Interviewer: A tryptophan stands out in this site, alongside a proline, a valine and a tyrosine. The target is an oxidoreductase molybdopterin-binding domain-containing protein from Actinomycetes: MAGQTVTPLRPSNLLAPRDPEPGTAGTRQGLPINRSAAAAGVDAAELTSPDWRLTVVGEREDRLSLDALRALPQRTERLPIACVEGWSASAEWTGVRLADLVERVGAGDGASVRVVSAQRSGGYRVMEMPAAYVRDPLTLLALRLNGEVLSLDHGFPARIIAPNRPGVWQTKWVARIEVPR

The starting minibinder has 63 residues: DEEEFLREVFKMATETFDRLKQMKSSKERRAYAKEATKDIVEFAARKGYTLTEEDVRDMLFGL

Computed backbone of the complex, before any changes:
């Protein structure tokens, strides 16, 4: 049967060389870049390391590799994007619902979260996301943009997408998510 | 202190973003964003902090 000889592209053939250098800096992926990874002072080697982990901590702690994140239920949402030039377009983001991720570690319905970036510059390396934003079913920890793995400049390995919210709530290069009881 | 400063800047950025969403013209939106960016930079300076216009664009749009 011809259709069964093709492996589904859920990891976008991550097992094959579909993106031999994930997180390559300078790749726009069809969107402008307002703050590059270089300008944010991120350590590209740390972020692209196979040892990279996202720490999610509440009553319990998850330390998730990128492969583990990709194995969790994925959502793809087409969400509007605004830019400084008055440009507004839609982009498709694929990732894990933030609410689902924090529920794994014991988050209550009214829990806010602290999101910590690996960026070294900028006044909002840490942001405290209100519970209402966390519970919004469209709030994602995004792993892909427009069907491709995030470029480094767009937040590889993972970033927050929070629909209808400004950039201060959409942390790139997420390293840690902390849920108070 | 720094936490209070960040809360106020996040609030300013959110209010600016919400107003930009109500505008229908790219020209109008660009002009408003320019003025709001200047206001946020000046607010930061009055509080003893430095934000560049690039910082504020990232706070508003995050791309």
């Amino acid at each position: 049967m011809a259709g069964q000889t093709v492996t589904p592209l859920r990891p976008s053939n991550l097992l094959a060389p579909r993106d031999p250098e994930p997180g390559t800096a300078g790749t726009r992926q069809g969107l402008p870049i307002n703050r590059s990874a270089a300008a944010a002072g991120v350590d590209a080697a740390e972020l692209t390391s196979p040892d990279w982990r996202l720490t999610v901590v509440g009553e319990r702690e998850d330390r998730l590799s990128l492969d583990a994140l990709r194995a969790l239920p994925q959502r793809t949402e087409r969400l509007p994007i605004a830019c400084v030039e008055g440009w507004s377009a839609s982009a498709e983001w694929t990732g894990v619902r933030l609410a689902d991720l924090v529920e794994r570690v014991g988050a209550g319905d009214g829990a806010s979260v602290r999101v910590v970036s690996a960026q070294r510059s900028g006044g909002y390396r840490v942001m405290e996301m209100p519970a209402a934003y966390v519970r919004d079913p469209l709030t994602l920890l995004a792993l892909r943009l427009n069907g491709e793995v995030l470029s480094l400049d767009h937040g590889f390995p993972a970033r927050i997408i929070a629909p209808n919210r400004p950039g201060v709530w959409q942390t790139k290069w997420v390293a840690r998510i902390e849920v108070p009881r | 202190d720094e936490e209070e400063f960040l809360r106020e800047v996040f609030k300013m950025a959110t209010e600016t973003f919400d107003r930009l969403k109500q505008m229908k013209s790219s020209k109008e939106r660009r002009a408003y964003a320019k003025e709001a960016t200047k206001d946020i930079v000046e607010f930061a300076a009055r509080k003893g902090y430095t934000l560049t216009e690039e910082d504020v664009r990232d706070m508003l749009f995050g791309l």

How do they meet?

Designer: Every structure and outcome here is computed, with predictions taking the place of measurements. On the binder's first helix, Phe10 and Thr14 meet that tryptophan, target Trp169. On its third, Asp55 and Asp58 pair with target Arg35, and its tail ends with Leu63 against target Pro32.

Interviewer: With the start as the reference, does Phe10Tyr + Leu63Tyr gain or lose affinity?

Designer: Neither; predicted affinity is conserved, and the reference stays. Binder Tyr10 gives up target Trp169 but hydrogen-bonds to the backbone of Val126, while binder Tyr63 reaches target Ile81 and Trp93. Gains and losses may cancel.

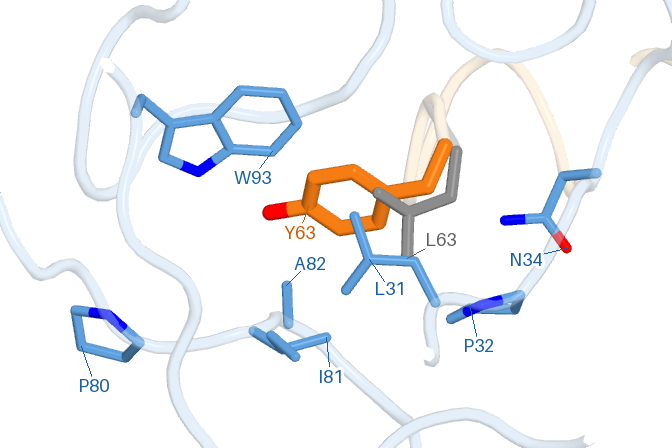
Leu63Tyr, with the old side chain gray, the new one orange and target residues, including Pro32, Ile81 and Trp93, blue. Throughout, dashed lines are the polar contacts of just the one model drawn; the text follows the consensus of the predictions, so the two can differ.

Interviewer: Does Arg29Gln + Ala33Phe + Arg57Asn + Phe61Ser improve or worsen binding?

Designer: Neither; it looks neutral in the prediction and is not kept. The binder shifts, losing its Asp55 salt bridge. Its new Phe33 rests on target Val84 and Gly86, perhaps compensating for the ring removed from position 61.

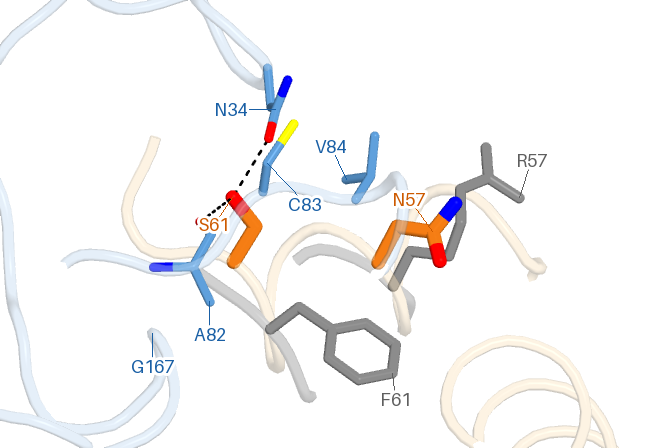
Phe61Ser + Arg57Asn near target Asn34, Ala82 and Val84.

Interviewer: Does Ala13Arg + Asp58Pro strengthen or weaken the complex?

Designer: It is predicted to weaken it greatly, leaving no reliable placement. Binder Ala13 lay close to target Pro166 and Val168, where a long, charged arginine may fit poorly. Proline also removes a charge facing target Arg35, so blame is unresolved.

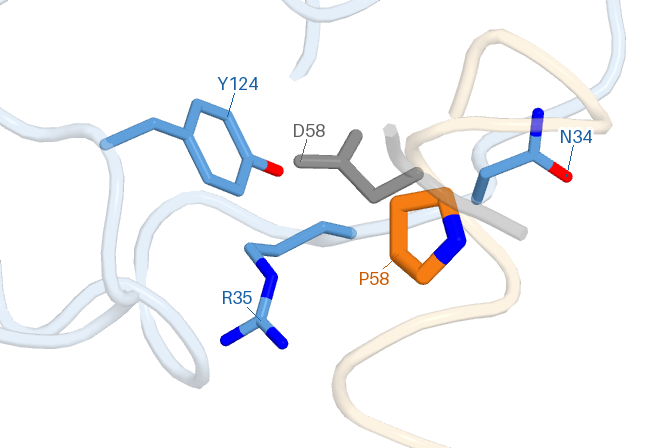
Asp58Pro laid onto the reference pose, beside target Asn34, Arg35 and Tyr124.

Interviewer: Does Leu6Thr + Thr14Tyr + Phe17Glu + Asp58Ala gain or lose affinity?

Designer: It loses much of its predicted affinity, and the model cannot settle on a complex. Binder Phe17 covered target Ala82 and Asn164 through Pro166. Burying a carboxylate there could be costly, though the other edits also alter interface residues.

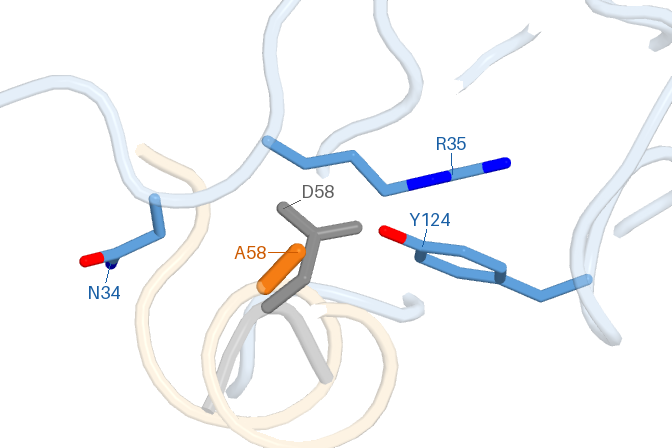
Asp58Ala with target Asn34, Arg35 and Tyr124.

Interviewer: Is binding better or worse with Thr14Phe + Phe17Met + Met59Val?

Designer: Far worse, as modelled, with no trustworthy pose. Phenylalanine cannot keep binder Thr14's hydrogen bond to target Trp169, and valine may be too short to replace binder Met59 against target Tyr124 and Val168.

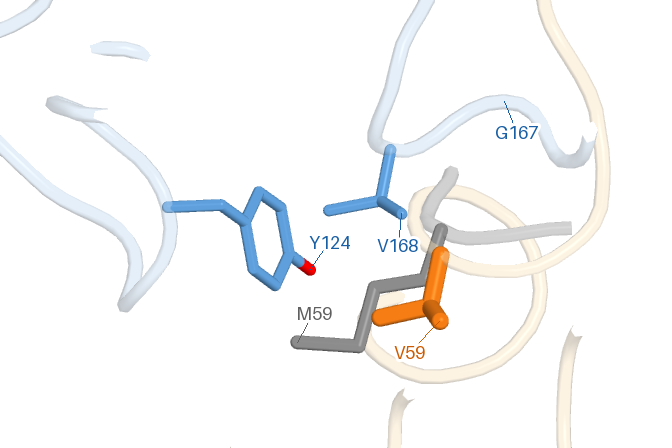
Met59Val with target Tyr124, Gly167 and Val168.

Interviewer: Does Phe17Tyr + Leu60His + Leu63Ile strengthen or weaken the complex?

Designer: It weakens the predicted complex. Binder Tyr17 adds target Trp87, and binder His60 keeps the backbone bond to target Gly167. The new Ile63 gains target Ile81 but loses a backbone bond to Arg35. These contacts give no clear cause.

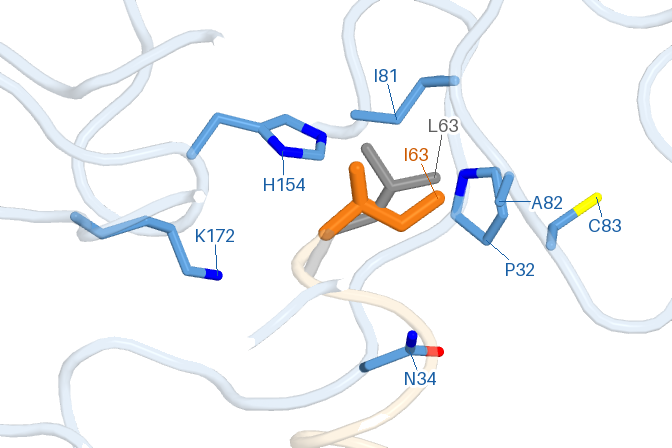
Leu63Ile near target Pro32, Asn34 and Ile81.

Interviewer: What happens to affinity with Phe43Met + Leu63Ile?

Designer: Predicted affinity rises, making this the reference. Binder Ile63 nestles among target Leu31, Pro32, Ile81 and Cys83, a nonpolar pocket suited to its hydrocarbon side chain, and its backbone now bonds to target Ala82. Binder Met43 has no lasting target contact, but could act through the fold.

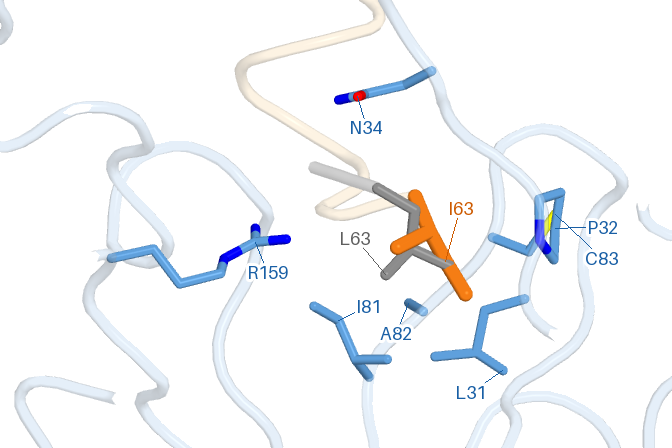
Leu63Ile among target Leu31, Pro32, Ile81 and Cys83.

Interviewer: Does Thr14Leu + Ile63Leu improve or worsen binding?

Designer: It worsens computed binding sharply. Binder Leu63 fills the same pocket with different backbone bonds, Leu14 only grazes the target, and Asp55 leaves target Gly122 and Gly123. Extra bulk at 14 may disturb the seating.

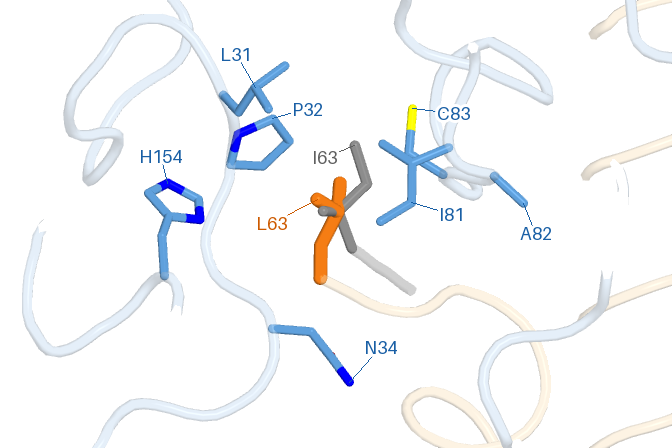
Ile63Leu among target Leu31, Pro32, Ile81 and Cys83.

Interviewer: Is the complex stronger or weaker with Lys21Tyr + Arg29Leu + Phe61Met?

Designer: Much weaker in the model, and the binder moves. Its Leu29 cannot make arginine's hydrogen bond to the target's Gly86 backbone. Its Met61 merely brushes target Ala82 through Val84, where the flat ring lay snugly. Either loss could matter.

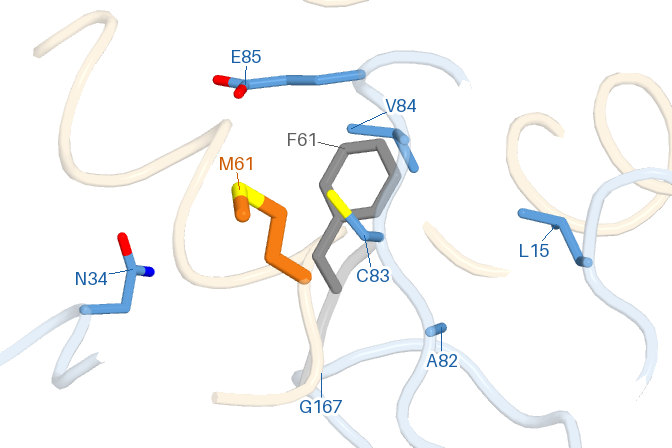
Phe61Met beside target Ala82, Cys83 and Val84.

Interviewer: Does Arg30Ala + Asp55Ser + Arg57His gain or lose affinity?

Designer: It is expected to lose heavily, and no dependable arrangement emerges. Binder Arg30 bonded to the backbone of target Glu85, and binder Asp55 paired with target Arg35. Removing polar anchors from two helices together may be too much.

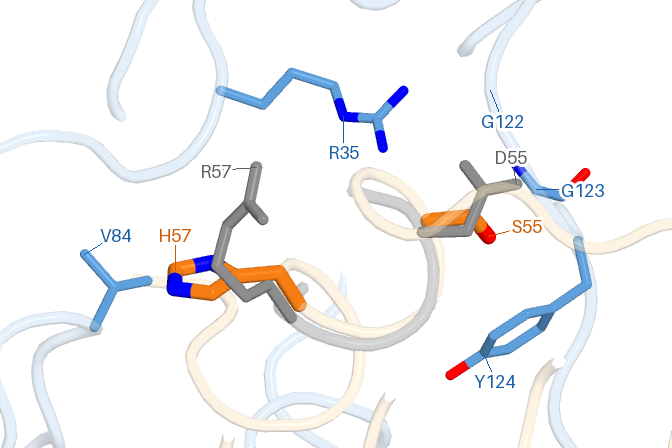
Asp55Ser + Arg57His laid onto the reference pose, near target Arg35, Val84 and Gly123.

Interviewer: Does Ala13Val + Lys47Glu + Asp55Glu + Ile63Leu help or hurt binding?

Designer: It helps predicted binding and becomes the reference. Binder Glu55 keeps the salt bridge and lays its longer side chain against target Arg35. Binder Leu63 makes backbone bonds to target Asn34 and Arg35. The new Val13 hardly reaches the target, and Glu47 makes no persistent contact. No single edit can take the credit.

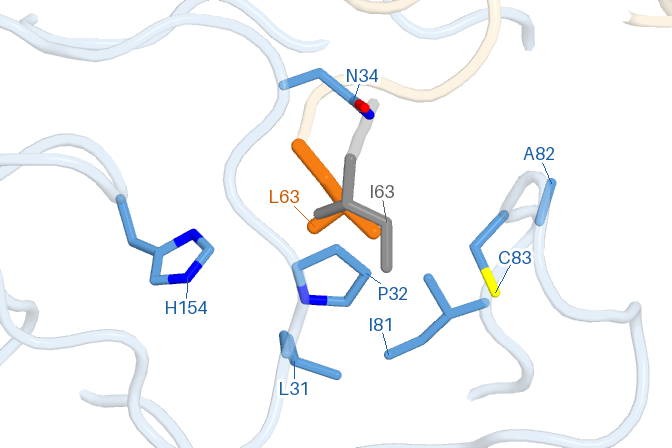
Ile63Leu near target Pro32, Asn34 and Ile81.

Interviewer: Does Thr14Ser + Lys21Gln + Asp58Leu + Leu60Met strengthen or weaken the complex?

Designer: It weakens the modelled complex substantially. Binder Leu58 forfeits salt bridges to target Arg35 and Lys172 and a hydrogen bond to Tyr124. Binder Glu55 loses its bridge too. A new bond from binder Gln21 to the target's Asn164 backbone apparently cannot compensate.

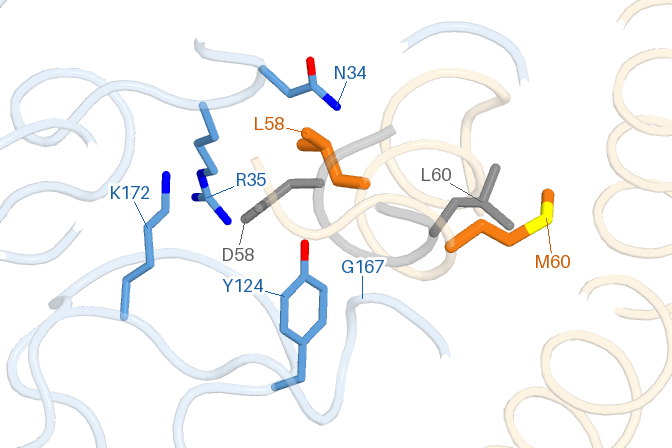
Asp58Leu + Leu60Met with target Arg35, Tyr124, Gly167 and Lys172.

Interviewer: Does Thr14Ala + Met43Phe + Asp58Pro gain or lose affinity?

Designer: It gains predicted affinity and is the new reference. Binder Ala14 and Phe10 settle against target Trp169, and binder Arg7 pairs with target Glu128. The restored Phe43 stays off the interface. Binder Pro58 loses the salt bridges but still lies against target Arg35 and Tyr124, bonding to the tyrosine through its backbone. So charge at 58 appears dispensable, and proline's earlier round may have suffered from Ala13Arg or the different background.

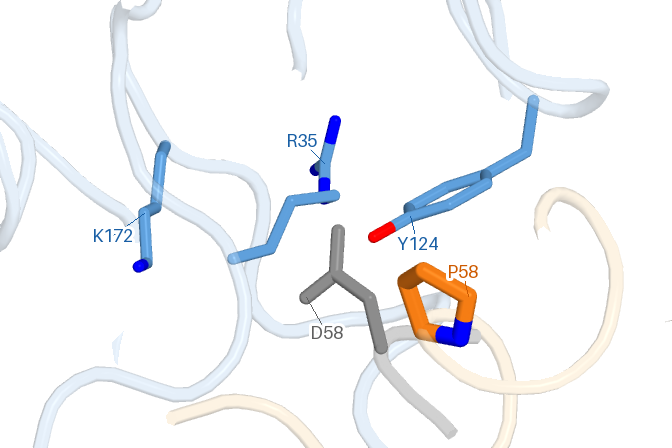
Asp58Pro beside target Arg35, Tyr124 and Lys172.

Interviewer: Does Phe17Trp + Lys21Phe + Leu63Asn improve or worsen binding?

Designer: It worsens predicted binding greatly, although both new rings find contacts. Binder Asn63 hydrogen-bonds to target His154 and Arg159 but gives up leucine's nonpolar packing, probably a poor exchange. Binder Arg7 and Phe10 also lose target Glu128 and Trp169, respectively.

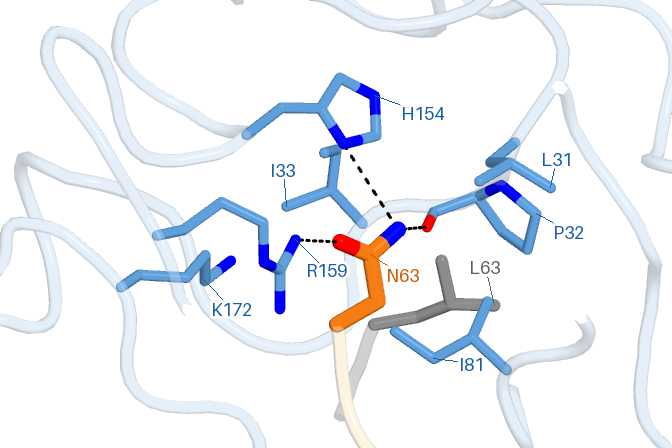
Leu63Asn near target Pro32, His154 and Arg159.

Interviewer: Does Ala14Val + Arg30Val + Leu63Asp strengthen or weaken the complex?

Designer: The prediction is a far weaker complex. Both valines touch the target, but binder Asp63 retains only target Asn34, suggesting that the pocket disfavors a carboxylate. The same Arg7 and Phe10 contacts disappear again.

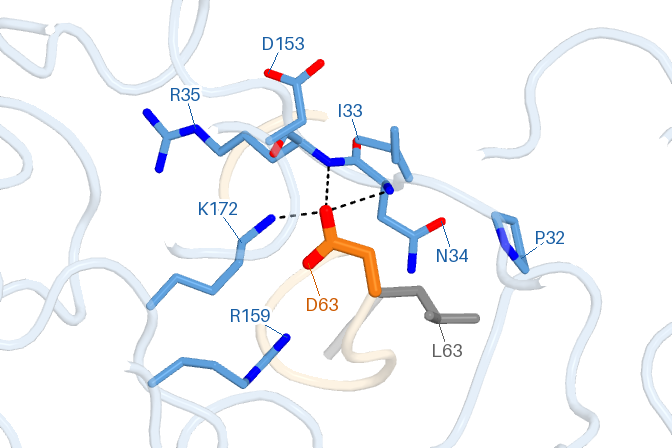
Leu63Asp near target Pro32, Asn34 and Arg35.

Interviewer: Which design is best overall?

Designer: The one carrying Ala13Val + Thr14Ala + Lys47Glu + Asp55Glu + Asp58Pro, with positions 43 and 63 back at their starting residues. It is predicted to bind far better than the start, with a confidently modelled interface: DEEEFLREVFKMVAETFDRLKQMKSSKERRAYAKEATKDIVEFAAREGYTLTEEEVRPMLFGL

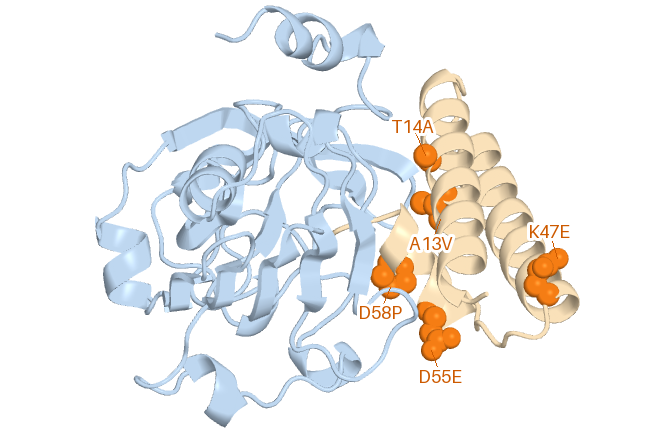
The final complex, with the target pale blue, the binder pale orange and side chains that differ from the start as orange spheres.

Interviewer: What does this target want from a binder?

Designer: The predictions favor a nonpolar face on the first helix: Phe10 against target Tyr124, Met127, Val168 and Trp169, Phe17 over target Pro166, and a compact Ala14 between them. Tyrosine, phenylalanine, leucine and valine at 14 all appear in losing variants, but so does serine, so size may not be everything.

On the third helix, they favor an acid at 55, though its salt bridge is absent from the final model, proline or aspartate at 58 beside target Arg35 and Tyr124, and Met59 against target Val168. The backbone at 59 and 60 holds target Gly167. Binder Arg7 and Arg29 add polar links to target Glu128 and Gly86.

In the tail, they favor Phe61 along target Ala82 through Val84, and leucine or isoleucine at 63 in the pocket around target Pro32 and Ile81. They argue against asparagine or aspartate at 63, charges at 13 or 17, and stripping several polar anchors at once. Every round combines edits, so each preference remains an inference.